# Side-chain changes in a minibinder against a bacterial transcriptional regulator

The starting design is a 91-residue minibinder that rests against a bacterial transcriptional regulator, possibly a single domain of the full protein. All structures and outcomes described here are model predictions rather than experimental results.

Target sequence: MSLPADIAYRRDCLARHVLRHWRREEITEWLADPKHSEEYREDMRKRLNEQQKEIRRNERKPTAQQQV

Starting binder sequence: PSKLEILKALNKSFWSTFKDVDSGEPSKKQLKKYMKIAEEFIEDAEDLVEELEEELEEEPEDEELKIAVLTGKDGLNYARNLIEDYEKELS

The two are predicted to dock like this:
């Protein structure tokens, strides 16, 4: 079952926020909070992983000019 | 306080409110409350984000400025989406 586009969009915004401002322990506790459904937890874990990759890619830009 | 300090405070207040909104199903009363808070954030932060983004272009290595601008842009996008979504649900 696909998520409504509006909900997916907002979840991406939240994922970026928590990665920028929360410690790993806080993120882990937040994901494990029993008030969250299993589907919410799985979806947010996926989004956190994708946003983490984007942040790491942006931090690598200064070293992208190496020639082989 | 500087524009950067004002935006940082707005970002903190907004996300403290909205970190748990999508984890449940809010009542109609809560929807209206969240929409009002989102509207206030847009009114307060939109011009600040735009102006500080211009400053970031001149100082792209300023991490504090970069984070505040990115956080504010995500907050604006979140708030606009939430208002449009909830207006459909309340109509």
């Amino acid at each position: 079952m696909s998520l409504p586009a509006d909900i997916a969009y907002r979840r991406d915004c939240l994922a970026r926020h928590v990665l920028r401002h929360w410690r790993r322990e806080e993120i882990t506790e937040w994901l494990a909070d029993p008030k969250h459904s299993e589907e919410y937890r799985e979806d947010m874990r996926k989004r956190l992983n994708e946003q983490q990759k984007e942040i790491r890619r942006n931090e690598r830009k200064p070293t992208a000019q190496q020639q082989v | 306080p500087s524009k950067l300090e004002i935006l940082k405070a707005l970002n903190k207040s907004f996300w403290s409110t909205f970190k748990d909104v999508d984890s449940g199903e809010p009542s109609k009363k809560q929807l209206k409350k969240y929409m009002k808070i989102a509207e206030e954030f847009i009114e307060d932060a939109e011009d600040l984000v735009e102006e500080l983004e211009e400053e970031l272009e001149e100082e792209p290595e300023d991490e504090e400025l970069k984070i505040a601008v990115l956080t504010g842009k995500d907050g604006l996008n979140y708030a606009r989406n939430l208002i449009e979504d909830y207006e459909k649900e309340l109509s």

Binder helices 1 and 3 lie against the target helix running from Asp6 to His21, a surface rich in arginine and histidine. The end of binder helix 1 and the following loop also reach target Trp22, Lys35, His36 and Tyr40. Each round makes its changes in the binder and is compared with the running best, initially the starting design.

## Round 1: p.Thr71Ser

With p.Thr71Ser in helix 3, predicted affinity increases sharply. Threonine packs against target His21 and hydrogen-bonds to it, whereas serine bonds to target His17 instead. Binder Trp15 also gains a hydrogen bond to His17, and binder Lys19 and Asp20 make new contacts. Removing a methyl group may let the helices settle more comfortably. This variant becomes the running best.

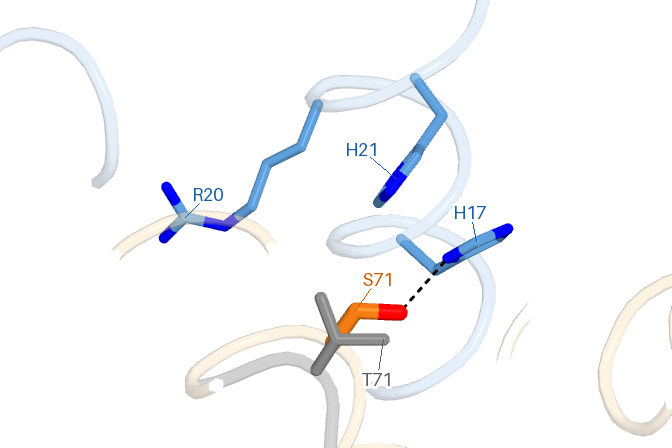
The p.Thr71Ser change beside target His17, Arg20 and His21, with the old side chain gray, the new one orange and target residues blue. Throughout, dashed lines are the polar contacts of just the one model drawn; the text follows the consensus of the predictions, so the two can differ.

## Round 2: p.Asp74Leu, p.Tyr78Leu and p.Leu82Ala

Predicted affinity decreases greatly when p.Asp74Leu, p.Tyr78Leu and p.Leu82Ala are combined in helix 3. Both new leucines retain their predecessors' packing partners, but Leu74 cannot form the salt bridge to target Arg16, and Ala82 only grazes target Arg10. Lost charge pairing and reduced bulk could both contribute. The set is dropped.

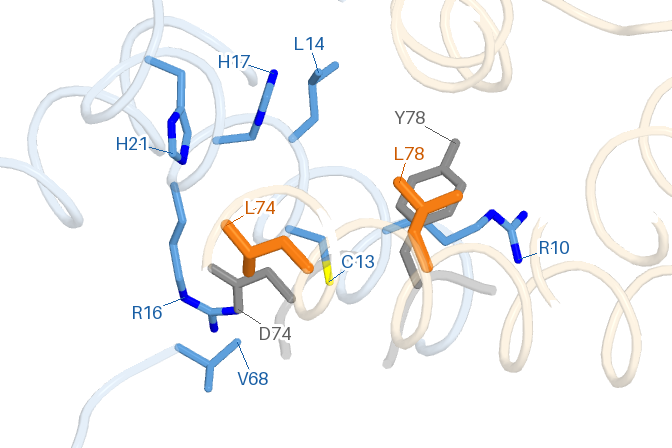
The p.Asp74Leu and p.Tyr78Leu changes near target Arg10, Cys13, Leu14, Arg16 and His17.

## Round 3: p.Lys19His, p.Asp22Tyr and p.Glu89Leu

Together, p.Lys19His, p.Asp22Tyr and p.Glu89Leu cause a large decrease in predicted affinity, and no reliable pose emerges. In the running best, Lys19 of helix 1 lies against target Trp22, loop residue Asp22 pairs with target Arg10, and Glu89 of helix 3 has no stable partner. Removing the Asp22 charge is one plausible cause among several. None is kept.

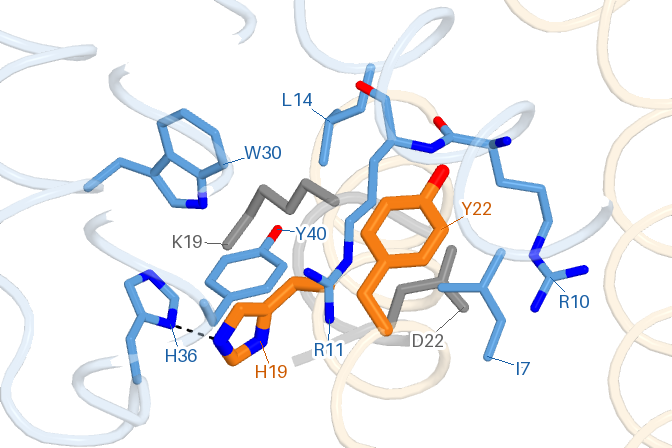
The p.Asp22Tyr and p.Lys19His changes among target Arg10, Arg11, Trp30, His36 and Tyr40.

## Round 4: p.Asp85Trp

Predicted affinity decreases steeply with p.Asp85Trp in helix 3. Aspartate forms a salt bridge to target Arg10 while sitting close to the like charge of target Asp6. Tryptophan still touches Asp6 but gives up the bridge, which appears to be worth more than relief from the repulsion. Asp85 stays.

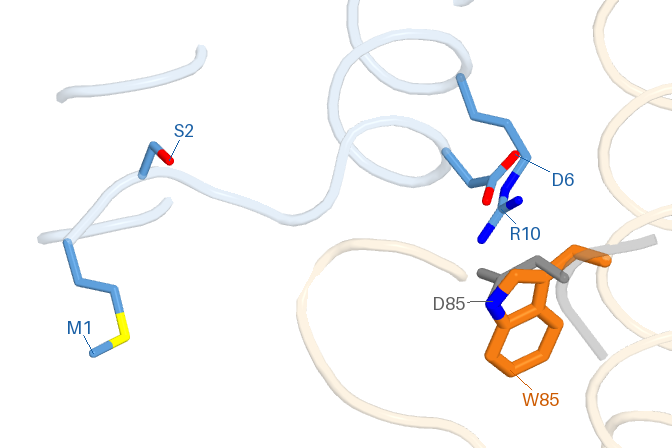
The p.Asp85Trp change with target Met1, Ser2, Asp6 and Arg10.

## Round 5: p.Glu61Asp, p.Leu70Ile and p.Tyr78Phe

The combination of p.Glu61Asp, p.Leu70Ile and p.Tyr78Phe decreases predicted affinity. Loop position 61 has no lasting target contact. In helix 3, Ile70 still meets target Arg20, and Phe78 still meets target Arg10 and Cys13. Binder Asp74 loses touch with Cys13 while binder Asp20 gains target His36, but these shifts offer no clear explanation. The running best stands.

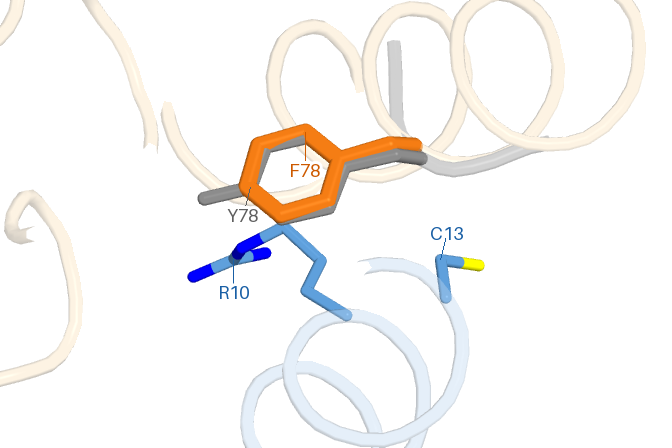
The p.Tyr78Phe change next to target Arg10 and Cys13.

## Round 6: p.Asp74Glu, p.Asp85Asn and p.Lys88Ser

A large decrease in predicted affinity follows p.Asp74Glu, p.Asp85Asn and p.Lys88Ser, all in helix 3. Glu74 preserves the salt bridge to target Arg16. Neutral Asn85 and Ser88, however, lose the bridges to target Arg10 and Asp6 respectively, and binder Asn81 stops hydrogen-bonding to Asp6. Weakening this polar network probably outweighs the contacts gained elsewhere. The variant is set aside.

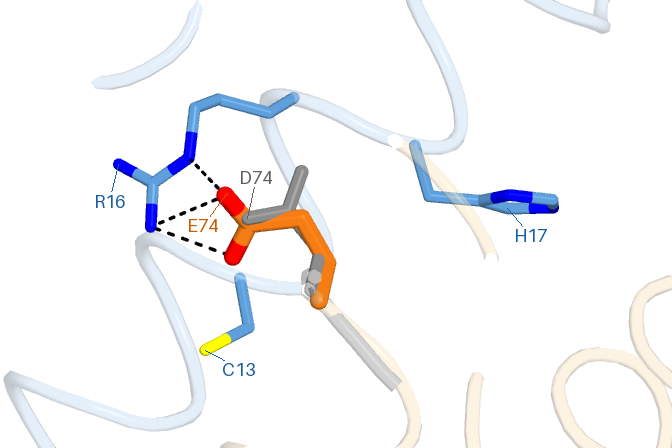
The p.Asp74Glu change beside target Cys13, Arg16 and His17.

## Round 7: p.Ile67Val

Predicted affinity is essentially unchanged by p.Ile67Val in helix 3. Both branched side chains rest on target His21, so the extra carbon of isoleucine seems to add little. The running best retains Ile67.

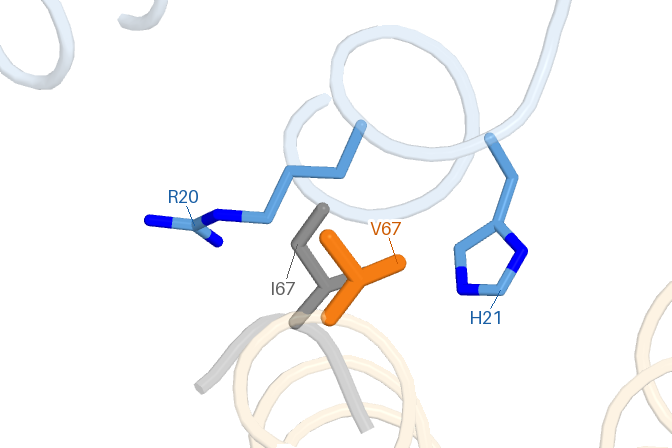
The p.Ile67Val change near target Arg20 and His21.

## Round 8: p.Ser71Glu

With p.Ser71Glu in helix 3, predicted affinity decreases markedly. Glutamate keeps the hydrogen bond to target His17, adds one to target His21 and forms a salt bridge with target Arg20. Yet binder Trp15, Asp20 and Ile67 each lose an interaction. As with threonine, a side chain larger than serine may disturb the surrounding fit, even when its own contacts look attractive. Ser71 remains.

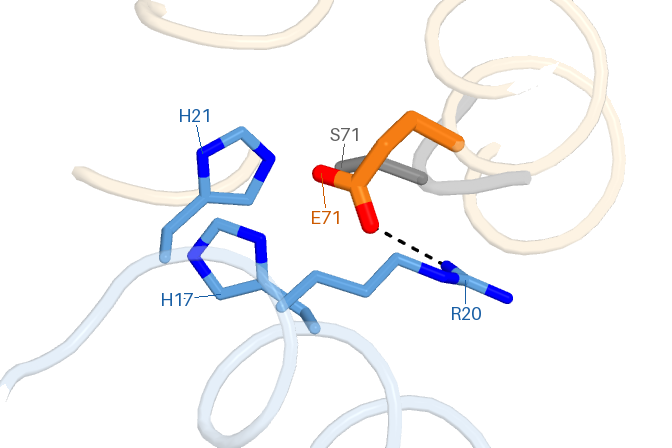
The p.Ser71Glu change among target His17, Arg20 and His21.

## Round 9: p.Trp15Asp, p.Leu70Ile and p.Lys88Asn

Combining p.Trp15Asp, p.Leu70Ile and p.Lys88Asn decreases predicted affinity greatly and leaves the pose uncertain. Trp15 of helix 1 normally covers target Cys13, Leu14 and His17, a partly nonpolar patch ill suited to a small charged residue. In helix 3, the changes also alter the side chain facing target Arg20 and remove the charge paired with target Asp6, so the cause cannot be isolated. All are discarded.

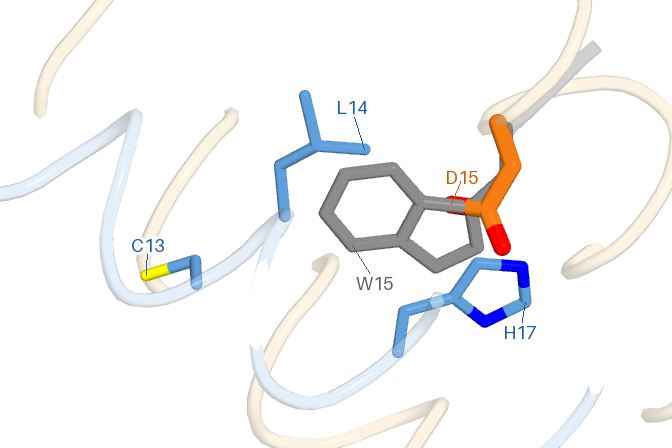
The p.Trp15Asp change, laid onto the earlier design's pose, with target Cys13, Leu14 and His17.

## Round 10: p.Asp22Val

On its own, p.Asp22Val produces a large decrease in predicted affinity, with no dependable pose. This loop aspartate forms a salt bridge with target Arg10 and a backbone hydrogen bond with target Arg11. Valine, like the tyrosine of round 3, lacks the charge and may also suit the loop's shape poorly. Asp22 is retained.

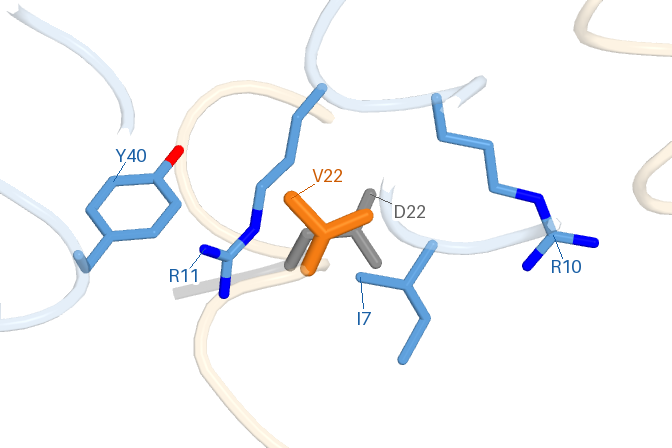
The p.Asp22Val change near target Ile7, Arg10, Arg11 and Tyr40.

## Round 11: p.Asp85Phe

Predicted affinity decreases sharply with p.Asp85Phe. Like tryptophan at this helix 3 position, phenylalanine lies against target Asp6 without the salt bridge to target Arg10. An aromatic ring seems a poor substitute for a carboxylate here, and the change is not adopted.

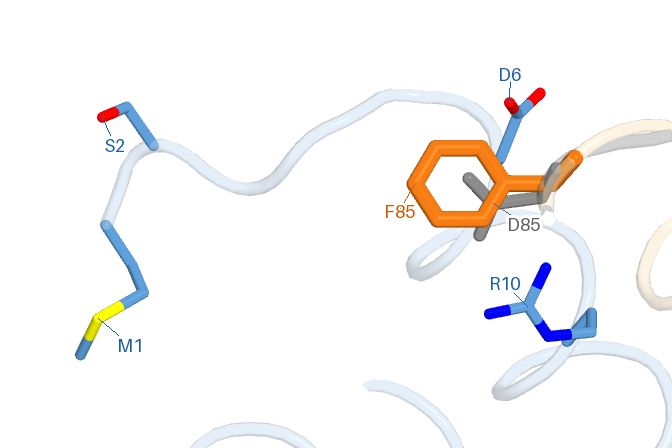
The p.Asp85Phe change beside target Met1, Ser2, Asp6 and Arg10.

## Round 12: p.Glu61Asp

Alone, p.Glu61Asp leaves predicted affinity about level. Neither acid at this loop position holds a steady contact with the target. The decrease in round 5 therefore probably involves p.Leu70Ile, p.Tyr78Phe or both. The running best keeps Glu61.

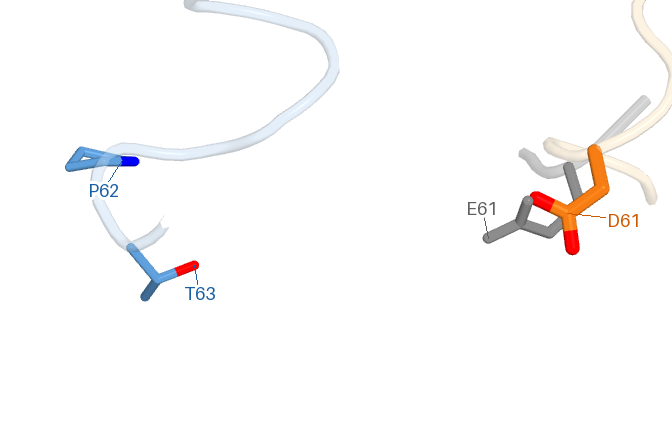
The p.Glu61Asp change with target Pro62 and Thr63.

## Round 13: p.Tyr78Lys

A steep decrease in predicted affinity accompanies p.Tyr78Lys, and the binder cannot be placed with confidence. The tyrosine in helix 3 packs against target Arg10 and Cys13. Lysine removes that broad ring and would bring positive charge toward the arginine, either of which could be costly. Tyr78 stays.

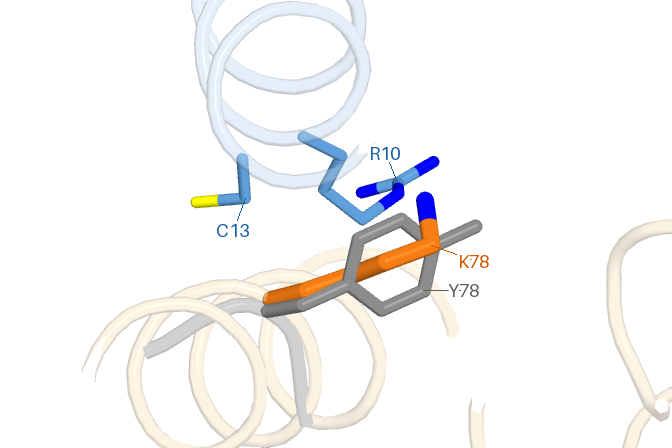
The p.Tyr78Lys change, overlaid on the earlier design's pose, beside target Arg10 and Cys13.

## Round 14: p.Trp15Phe

Predicted affinity increases with p.Trp15Phe in helix 1. Phenylalanine covers target Cys13, Leu14 and His17 as tryptophan does, although it cannot hydrogen-bond to His17. Binder Lys19 now reaches target Trp30, and binder Ile67 reaches target Arg20. The smaller ring may preserve the useful packing while letting its neighbors approach. This design becomes the running best.

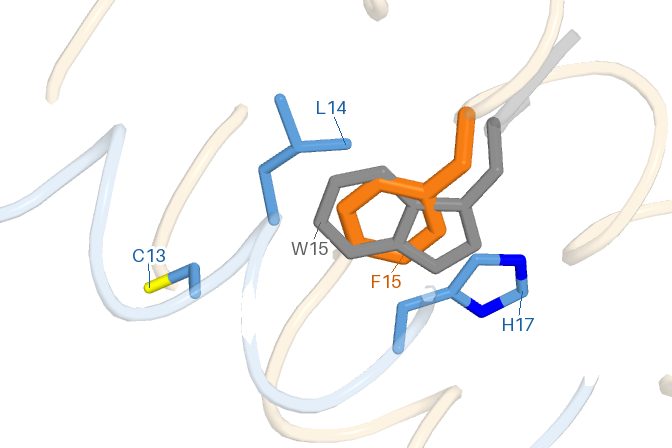
The p.Trp15Phe change against target Cys13, Leu14 and His17.

## Round 15: p.Glu39Lys, p.Ile67Thr and p.Lys88Arg

Predicted affinity holds roughly steady with p.Glu39Lys, p.Ile67Thr and p.Lys88Arg. Position 39 in helix 2 has no stable target contact. In helix 3, Thr67 maintains the packing against target Arg20 and His21, while Arg88 forms a salt bridge to target Asp6, which Lys88 now only brushes. The added bridge brings no net gain in this combination, and the set is not carried forward.

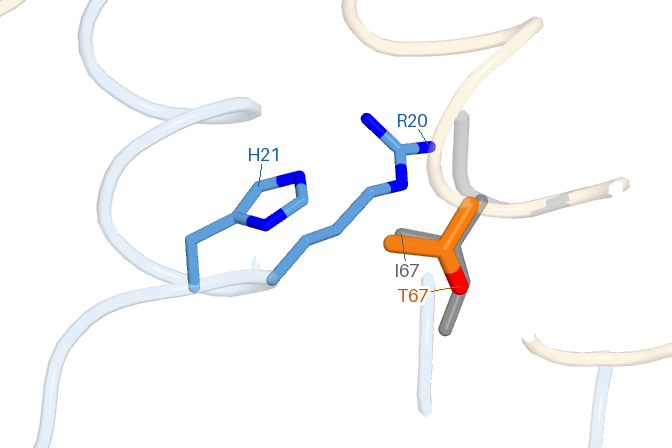
The p.Ile67Thr change next to target Arg20 and His21.

## Round 16: p.Glu63Arg, p.Asn77Gly and p.Lys88Arg

With p.Glu63Arg, p.Asn77Gly and p.Lys88Arg in helix 3, predicted affinity increases. Position 63 has no steady partner before or after, and Gly77 gives up most of the asparagine's contact with target Tyr9. Arg88 again pairs with target Asp6, while binder Asp22 packs less against target Arg10. The Asp6 bridge may help, but it also appears in round 15 without a gain, so no single change earns the credit. All three enter the running best.

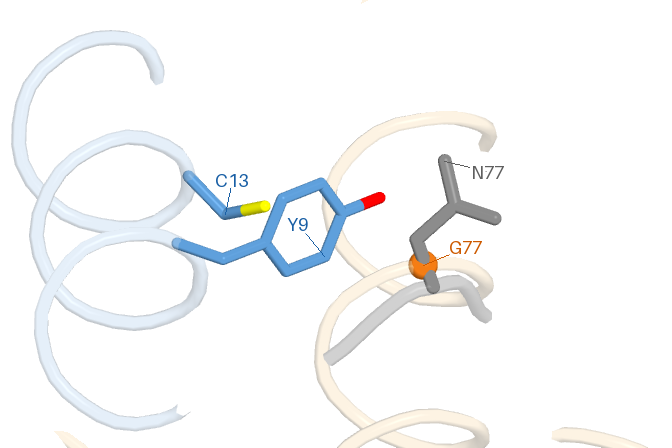
The p.Asn77Gly change near target Tyr9 and Cys13.

## Round 17: p.Asp85Glu

Predicted affinity decreases with p.Asp85Glu. In the running best, this helix 3 aspartate hydrogen-bonds to target Ser2 and packs against Ser2 and Asp6. Glutamate loses those contacts but keeps both the bridge to target Arg10 and the like-charge approach to Asp6. The decrease is milder than with the aromatic residues, suggesting that charge matters most and length refines the fit. Asp85 remains.

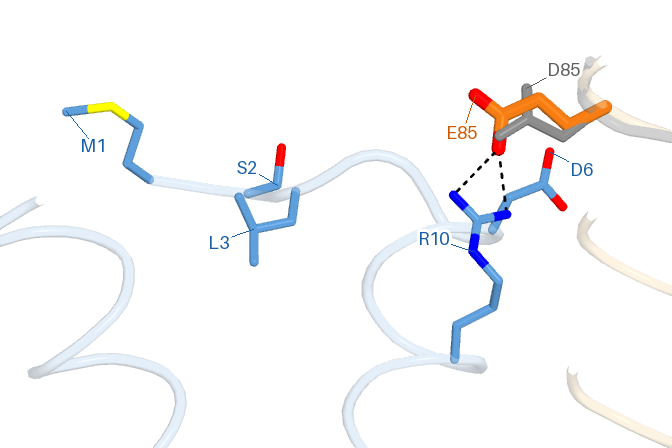
The p.Asp85Glu change among target Met1, Ser2, Leu3, Asp6 and Arg10.

## Round 18: p.Asp85Arg

Reversing the charge with p.Asp85Arg decreases predicted affinity greatly. The pose shifts, and this helix 3 position leaves target Ser2, Asp6 and Arg10. Arginine instead touches target Trp22, bonds to the backbone of target His21 and pairs with target Glu26. Repulsion from Arg10 plausibly drives the move, and the new contacts do not appear to compensate. The change is dropped.

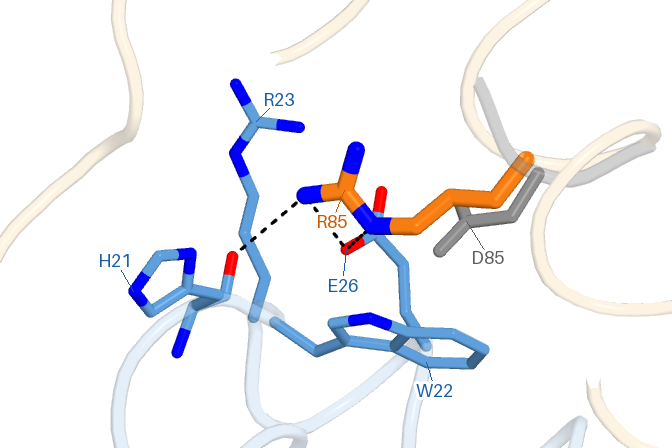
The p.Asp85Arg change, with the old binder laid onto the new pose, near target His21, Trp22, Arg23 and Glu26.

## Round 19: p.Tyr78Lys

In the updated running best, p.Tyr78Lys again causes a large decrease in predicted affinity and yields no trustworthy pose. The intervening changes evidently do not make up for losing the helix 3 ring that lies on target Arg10 and Cys13. Tyr78 is kept.

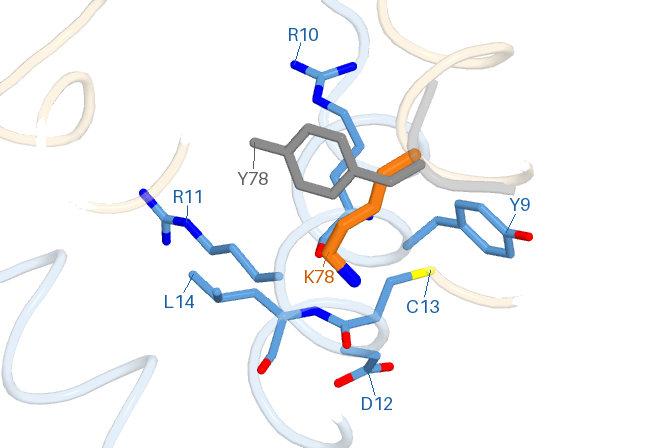
The p.Tyr78Lys change, superimposed on the earlier design's pose, along target Tyr9 to Leu14.

## The resulting design

The best design overall comes from round 16 and carries p.Trp15Phe, p.Glu63Arg, p.Thr71Ser, p.Asn77Gly and p.Lys88Arg. Its predicted affinity is far higher than that of the starting design, and its interface is modelled with confidence.

Final binder sequence: PSKLEILKALNKSFFSTFKDVDSGEPSKKQLKKYMKIAEEFIEDAEDLVEELEEELEEEPEDRELKIAVLSGKDGLGYARNLIEDYERELS

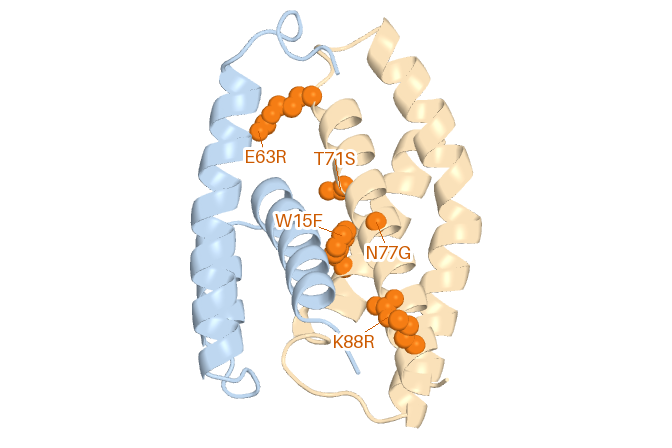
The whole final complex, with the target pale blue, the binder pale orange and side chains that differ from the start as orange spheres.

## What the target asks of a binder

The predictions favor a binder that surrounds target Arg10 with acids and packing side chains. Binder Asp22 and Asp85 supply the charge, with aspartate preferred over glutamate at 85, while Tyr78, Asn81 and Leu82 lie against the arginine. Binder Asp74 pairs with target Arg16 and Arg20, and binder Arg88 with target Asp6, although neither position is tested alone.

At target Cys13, Leu14 and His17, the predictions favor a compact aromatic ring, with phenylalanine ahead of tryptophan at binder position 15. Position 71 does best with a small hydrogen-bonding residue, serine. Position 67 appears tolerant, as does position 61 of a similar acid.

The changes to avoid, by these predictions, are those that remove the acid at 22 or 85, put positive charge beside target Arg10 at 78 or 85, or enlarge the side chain at 71. A new contact seems useful only when the neighboring residues keep their fit.